The target was the CZB domain-containing protein from Vogesella.

Target sequence: MAKAITAGTNASFMEVVKLDHVVYKMEIYKAFIGYHTLDAGQLSNHTHCRLGKWYYEGRGHQQCRDQTSYGQLEAPHARVHESGKAALQAFYAADYSAASQALATMEQSSEEVMGLLDRLVHLSH

Starting nanobody (numbered sequentially, not by an antibody scheme): EVQLVESGGGLVQAGESLRLSCAASGSISGALFMGWYRQPPGKQREGVAAITRYGYPMYAESVKGRFAISKANAKNTVYLQMNSLRPEDTAVYYCKVLGIDSEYWGQGTQVTVSS

Predicted starting complex, target first:
């Protein structure tokens, strides 16, 4: 397995992707507490973030598509972005119950993505 | 309905520390976030620190590294540890809880930092 260069690159890339999603969530929470105004349309969708580009157009698609963990990424990854946007929209509409539900979905989906990324790193060894 | 009572304010010298407490009359575990805001003399109220129900603390840039927010769900209390205080930290400090149904605010506690 070529594996050492690919594994090293994948592990570093996966840590960057994890950080991107932490930053994504933090921007939503900052809007909730009033640190800035964040338009829901300014949030990236899952196909245009760094993980999405890797998945649909990049080395993930080319090198990992036959792995179970790779195939499992798309739905929860999309759900992070969709539910984060929904949470922000609900918050600005003062629907705090809906915002609460969307945040729970976002966090659960984020944990799922993080676990799948960890498995992909391990399998690349 | 949640009532919030702040305590721990007072007069201190620059460089000293204070710890603010905010005791809630009911459970705060379901709140979206809890936080501290301050109103300096003659200025609008501004955010200081907040903690989400998932435990993510967030800070205004002016207080990062000096202030620390925490919560104790079992005591229905949120805390703000304020270290290395500066005269520009002088303000009335307010506790806020964003619940599912409403925002709740405390009455405020005065913090005065003399040079």
């Amino acid at each position: 397995m070529a594996k050492a260069i690919t594994a090293g690159t994948n592990a570093s890339f996966m840590e960057v992707v994890k950080l991107d999603h932490v930053v994504y969530k933090m921007e939503i929470y900052k809007a909730f507490i009033g640190y800035h105004t964040l338009d829901a349309g300014q949030l990236s969708n899952h196909t245009h973030c760094r993980l999405g580009k890797w998945y649909y157009e990049g080395r993930g698609h080319q090198q990992c598509r036959d792995q179970t963990s790779y195939g499992q990424l798309e739905a929860p990854h999309a759900r992070v972005h969709e539910s984060g946007k929904a949470a922000l929209q609900a918050f600005y509409a003062a629907d705090y119950s809906a915002a609460s539900q969307a945040l729970a979905t976002m966090e659960q989906s984020s944990e799922e993505v993080m676990g799948l990324l960890d498995r992909l790193v391990h399998l690349s060894h | 309905e949640v009532q919030l009572v702040e305590s721990g304010g007072g007069l201190v010298q620059a460089g000293e520390s204070l710890r603010l407490s905010c005791a809630a009359s009911g459970s705060i575990s379901g709140a979206l976030f809890m936080g501290w805001y301050r109103q300096p003399p003659g200025k609008q109220r501004e955010g200081v620190a907040a903690i989400t129900r998932y435990g993510y603390p967030m800070y205004a840039e002016s207080v990062k590294g000096r202030f620390a927010i925490s919560k104790a769900n079992a005591k229905n209390t949120v805390y703000l540890q304020m270290n290395s205080l500066r005269p520009e930290d002088t303000a009335v400090y307010y506790c806020k809880v964003l619940g599912i149904d409403s925002e709740y605010w405390g009455q405020g506690t005065q913090v005065t930092v003399s040079s």

All structures and binding outcomes here were computed, and none has been measured.

## Variant 1: T52D, I100Q

With T52D and I100Q, affinity was predicted to fall sharply from that of the starting design, the first reference. Binder T52 in CDR2 had rested on target Y29, and I100 in CDR3 on target S97. The variant had no reliable pose. A carboxylate may suit the aromatic ring poorly, but glutamine could also have contributed.

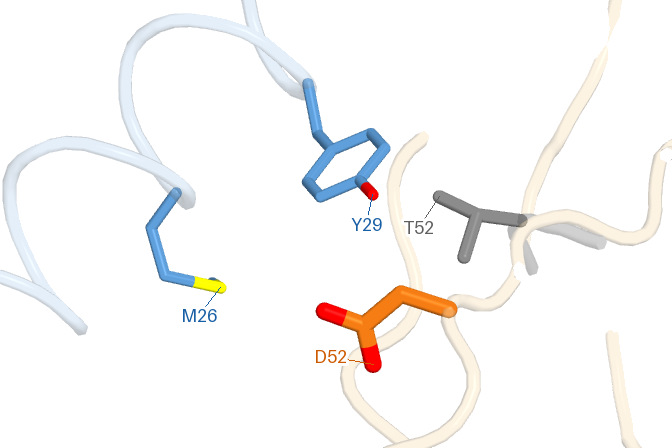
T52D near target M26 and Y29, with the old side chain gray, the new one orange and target residues blue. Only one of the repeated predictions is pictured each time, with dashes for its possible hydrogen bonds; the text counts only contacts that most of the models share.

## Variant 2: G99E

Introducing G99E into CDR3 greatly decreased predicted affinity. The glycine had only grazed target Y96, so lost contacts did not explain why the complex could no longer be placed confidently. Charge may be unwelcome at this point in the loop.

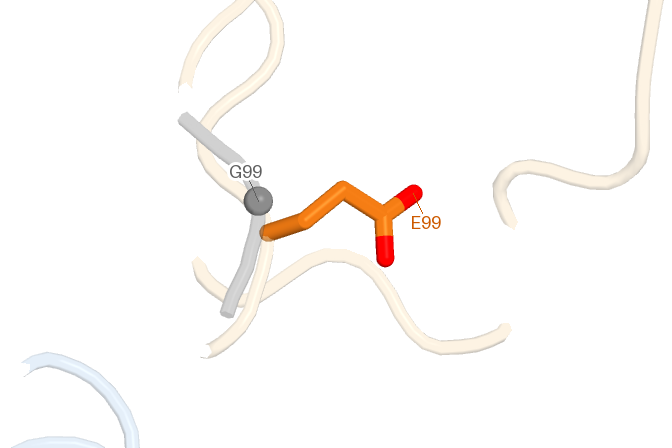
G99E, with no target residue near enough to draw.

## Variant 3: A50I, Y56V

Consequence of A50I and Y56V in CDR2: much weaker predicted binding, with no dependable pose. Binder A50 had sat against target I33, while Y56 packed on target Y29 and E107 and hydrogen-bonded to the latter. Valine lacks both ring and hydroxyl, and isoleucine may have crowded position 50. The effects were not separated.

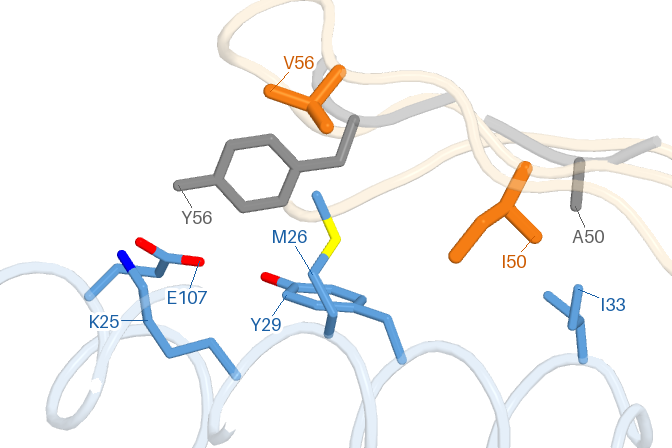
Y56V and A50I with target K25, M26, Y29, I33 and E107.

## Variant 4: G99K

Predicted binding verdict, G99K: much worse. Lysine, like glutamate, left the pose uncertain when it replaced a glycine that scarcely met target Y96. Either sign of charge thus appeared poorly tolerated here.

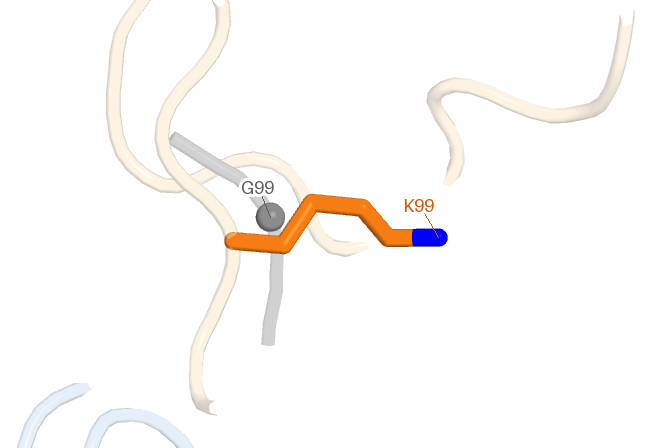
G99K laid onto the reference pose, with no target residue near enough to draw.

## Variant 5: S102P

With S102P in CDR3, affinity was expected to drop steeply. The serine had only brushed target Y96, yet no convincing pose remained. Proline restricts the backbone and removes its amide hydrogen, which may have disturbed the loop.

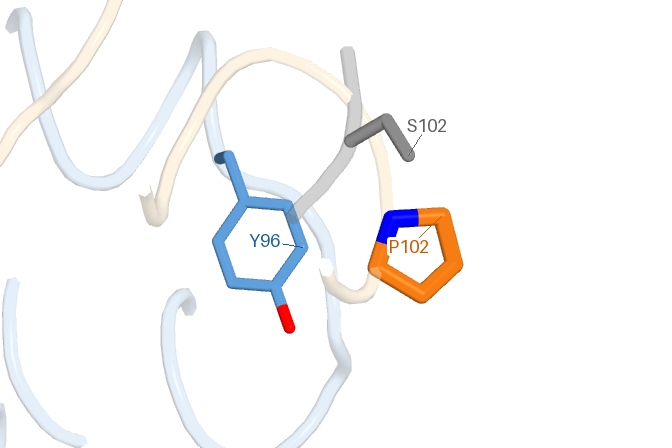
S102P beside target Y96.

## Variant 6: Y54A, Y59K

Introducing Y54A and Y59K into CDR2 decreased predicted affinity. Binder Y54 had leaned on target E107, whereas Y59 had little contact with target Y35. The new pose was unreliable. Losing the ring at 54 was a plausible cost, though the added lysine could not be excluded.

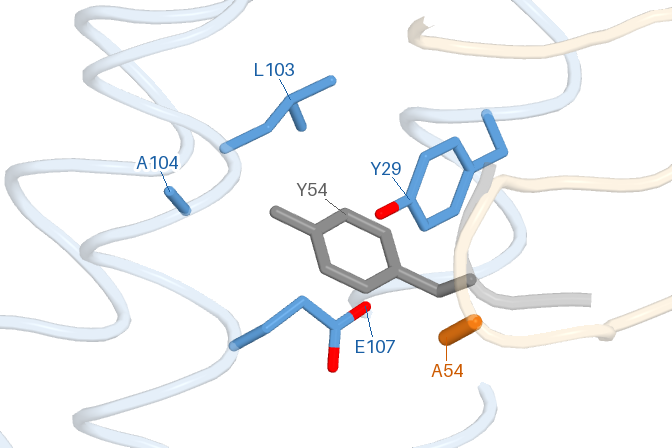
Y54A with target Y29, L103, A104 and E107.

## Variant 7: L32A, Y54I

Consequence of L32A and Y54I: greatly weakened binding in the model, and no trustworthy pose. Binder L32 in CDR1 had packed against target F32, A99 and S100, a patch that alanine probably could not fill. The ring that met target E107 was removed too, so neither mutation could be singled out.

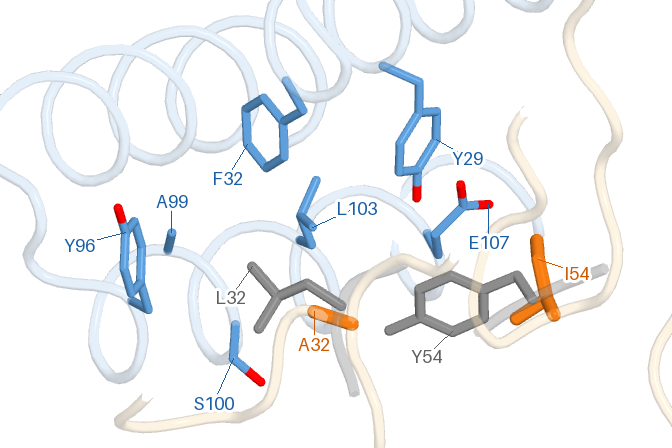
L32A and Y54I laid onto the reference pose, with target Y29, F32, Y96, A99, S100, L103 and E107.

## Variant 8: M58I, I100V

Predicted binding verdict, M58I and I100V: improved. This became the reference. In CDR2, I58 kept methionine's packing on target Y29 and I33 and its backbone hydrogen bond to target Y35, while trading packing on K30 for packing on Y35. Binder V100 only skimmed target Y96, S97 and S100, where isoleucine had packed on S97. Binder Y54 also gained a hydrogen bond to the backbone of target A104. A stiffer, branched side chain may suit the hydrophobic patch at 58, but neither mutation was tested alone.

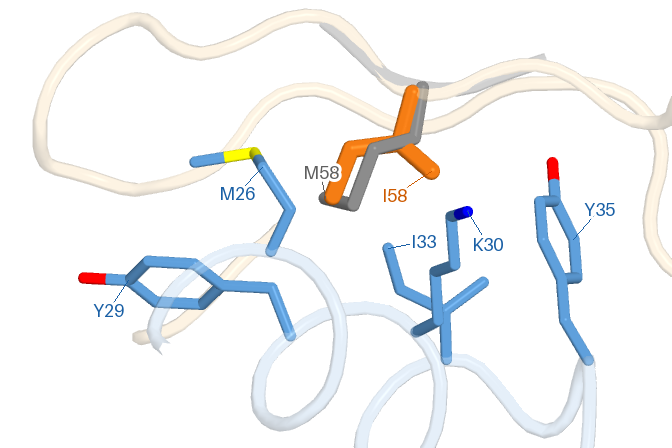
M58I among target M26, Y29, K30, I33 and Y35.

## Variant 9: F33L, R53W

With F33L and R53W, computed affinity fell far below the reference, and the pose became uncertain. Binder F33 in CDR1 had covered target F32 and I33, and R53 in CDR2 had hydrogen-bonded to target S100. Leucine offers less surface, and tryptophan lacks arginine's flexible polar reach. Either could have mattered.

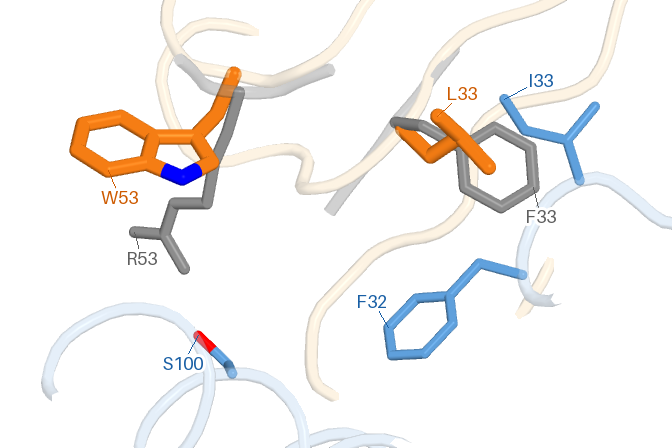
F33L and R53W laid onto the reference pose, with target F32, I33 and S100.

## Variant 10: I58A

Introducing I58A sharply decreased predicted affinity, leaving no credible pose. The isoleucine had packed on target Y29, I33 and Y35. Alanine could in principle still make the backbone hydrogen bond to Y35, so the loss pointed to a need for hydrophobic bulk.

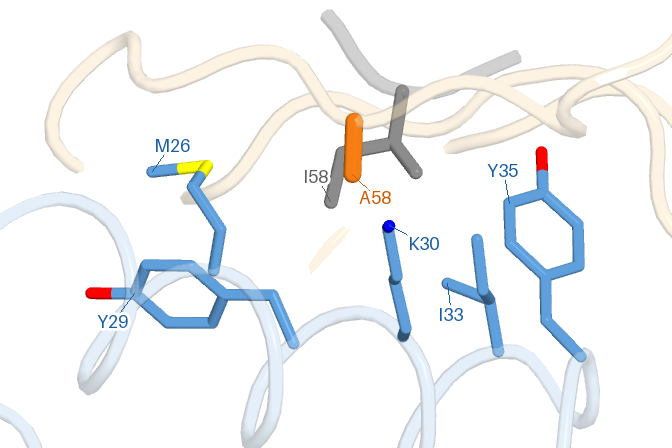
I58A among target M26, Y29, K30, I33 and Y35.

## Variant 11: L32R, R53H, L98S

Consequence of L32R, R53H and L98S: far weaker predicted binding, without a settled pose. Binder L32 had packed on target F32, A99 and S100, R53 had hydrogen-bonded to target S100, and L98 in CDR3 had lain against target F91 and Y96. Polar replacements probably suited the aromatic surfaces poorly, and histidine may have been too short. Their shares were unknown.

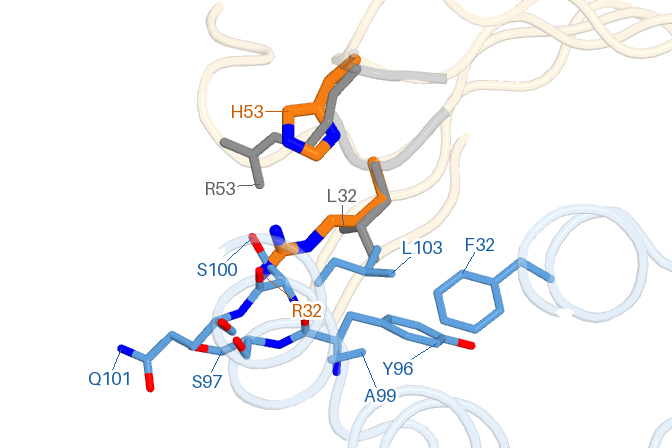
L32R and R53H laid onto the reference pose, with target F32, Y96, S97, A99, S100, Q101 and L103.

## Variant 12: L32I

Predicted binding verdict, L32I: improved, and the mutation was carried forward. Isoleucine kept the packing on target F32 and S100 and exchanged A99 for Y96. Binder Y54 lost its hydrogen bond to the backbone of target A104. Since size and hydrophobicity were preserved, the gain probably came from a shape better matched to the aromatic residues.

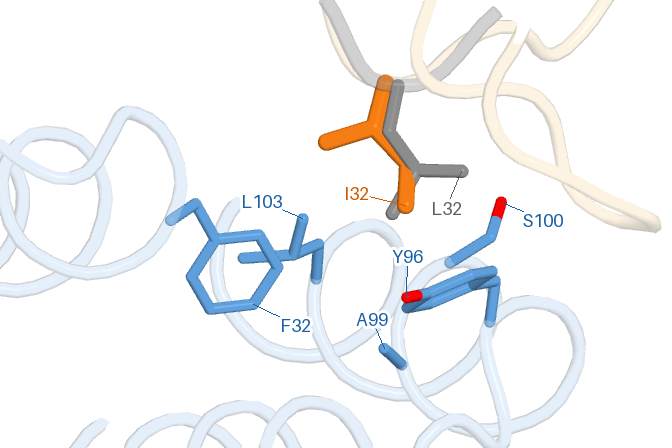
L32I among target F32, Y96, A99, S100 and L103.

## Variant 13: S102G

With S102G, affinity was expected to stay about level, and the reference stood. Glycine, like serine, only brushed target Y96, although binder V100 lost a backbone-to-backbone hydrogen bond with target S97. The serine side chain seemed dispensable, supporting backbone restriction as the explanation for S102P.

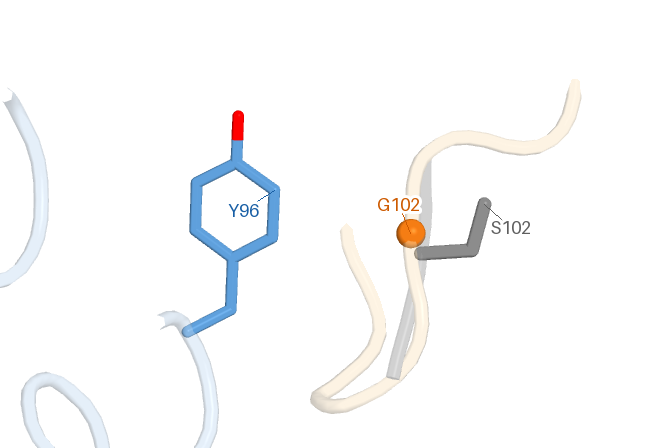
S102G beside target Y96.

## Variant 14: E103P

Introducing E103P into CDR3 left predicted affinity essentially unchanged, so the reference was kept. Proline packed on target Y96 as glutamate had, and binder I58 regained its backbone hydrogen bond to target Y35. The contact at 103 apparently needed no charge.

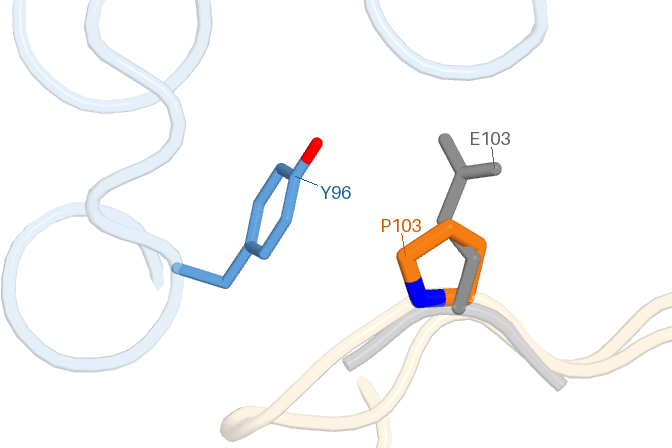
E103P beside target Y96.

## Variant 15: P57I, G99S, E103P

Consequence of P57I, G99S and E103P: strengthened predicted binding, and a new reference. Binder position 57 in CDR2 had no persistent target contact before or after. Position 99 still grazed target Y96, and 103 still packed on it. Binder R53 lost a hydrogen bond to the backbone of target S100, and I58 lost packing on target M26. The contacts did not explain the gain. Because E103P alone was neutral, the other mutations or the combination may have helped by shaping the loops.

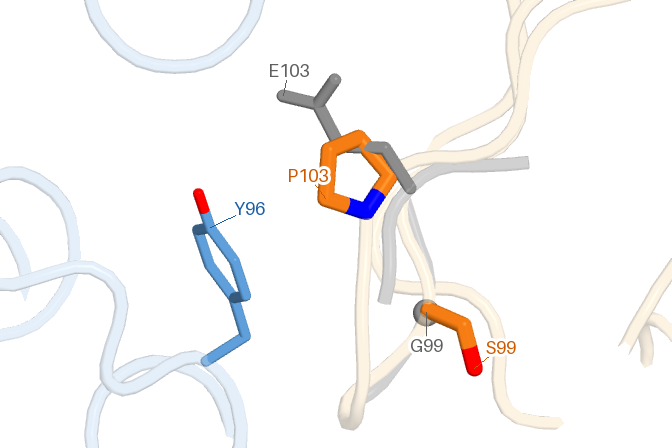
E103P and G99S near target Y96.

## Variant 16: Y56R, S99W, V100I

Predicted binding verdict, Y56R, S99W and V100I: worsened, so none was kept. Binder Y56 had hydrogen-bonded to target K25 and E107 and packed on M26, Y29 and E107. Arginine still packed on M26 and Y29 and formed a salt bridge with E107, but brought its positive charge close to K25.

Binder W99, like serine, hardly touched target Y96, and I100 packed on target S97 in place of valine's backbone hydrogen bond. Binder Y54 gained packing on target A104, and I58 on target M26. Repulsion from K25 may have outweighed these additions, though no mutation was isolated.

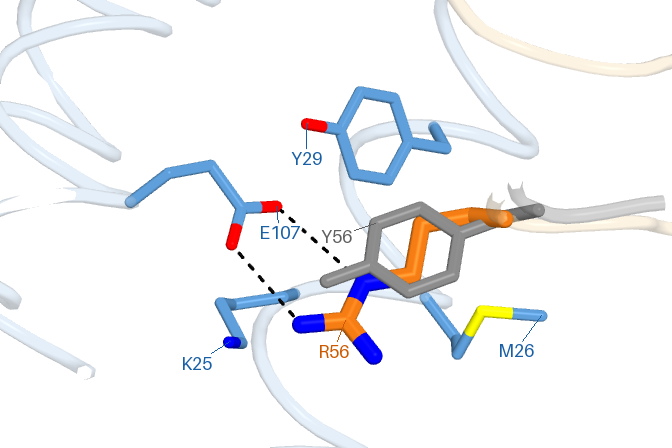
Y56R with target K25, M26, Y29 and E107.

## What the predictions favored

Variant 15 was the best overall, carrying L32I, P57I, M58I, G99S, I100V and E103P. Its predicted binding was far better than the starting design's, with moderate confidence in the interface.

Final sequence: EVQLVESGGGLVQAGESLRLSCAASGSISGAIFMGWYRQPPGKQREGVAAITRYGYIIYAESVKGRFAISKANAKNTVYLQMNSLRPEDTAVYYCKVLSVDSPYWGQGTQVTVSS

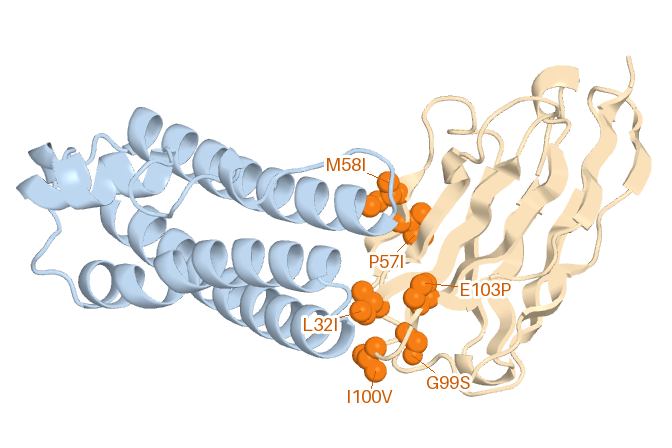
The final complex, with the target pale blue, the binder pale orange and side chains that differ from the start as orange spheres.

The predictions favored hydrophobic cover for the target's largely helical surface. Single mutations gave the clearest evidence: isoleucine at binder 32, against target F32 and Y96, and a substantial hydrophobic side chain at binder 58, against target Y29, I33 and Y35. Binder F33, A50, T52 and L98 completed the packing on target Y29, F32, I33, F91 and Y96, though each was changed only in combination.

The same caveat applied to keeping binder R53 for its hydrogen bond to target S100, Y54 against target E107, and Y56 as a neutral partner for both target K25 and E107. The framework added hydrogen bonds from Y37 to the backbone of target I33, and from the backbones of V48 and A49 to target Y35.

In CDR3, the predictions favored a small, uncharged residue at 99 and accepted valine at 100 and proline at 103. They argued against charge at 99, proline at 102, truncating 58 and, less certainly, polar substitutions in the hydrophobic contacts or positive charge beside target K25.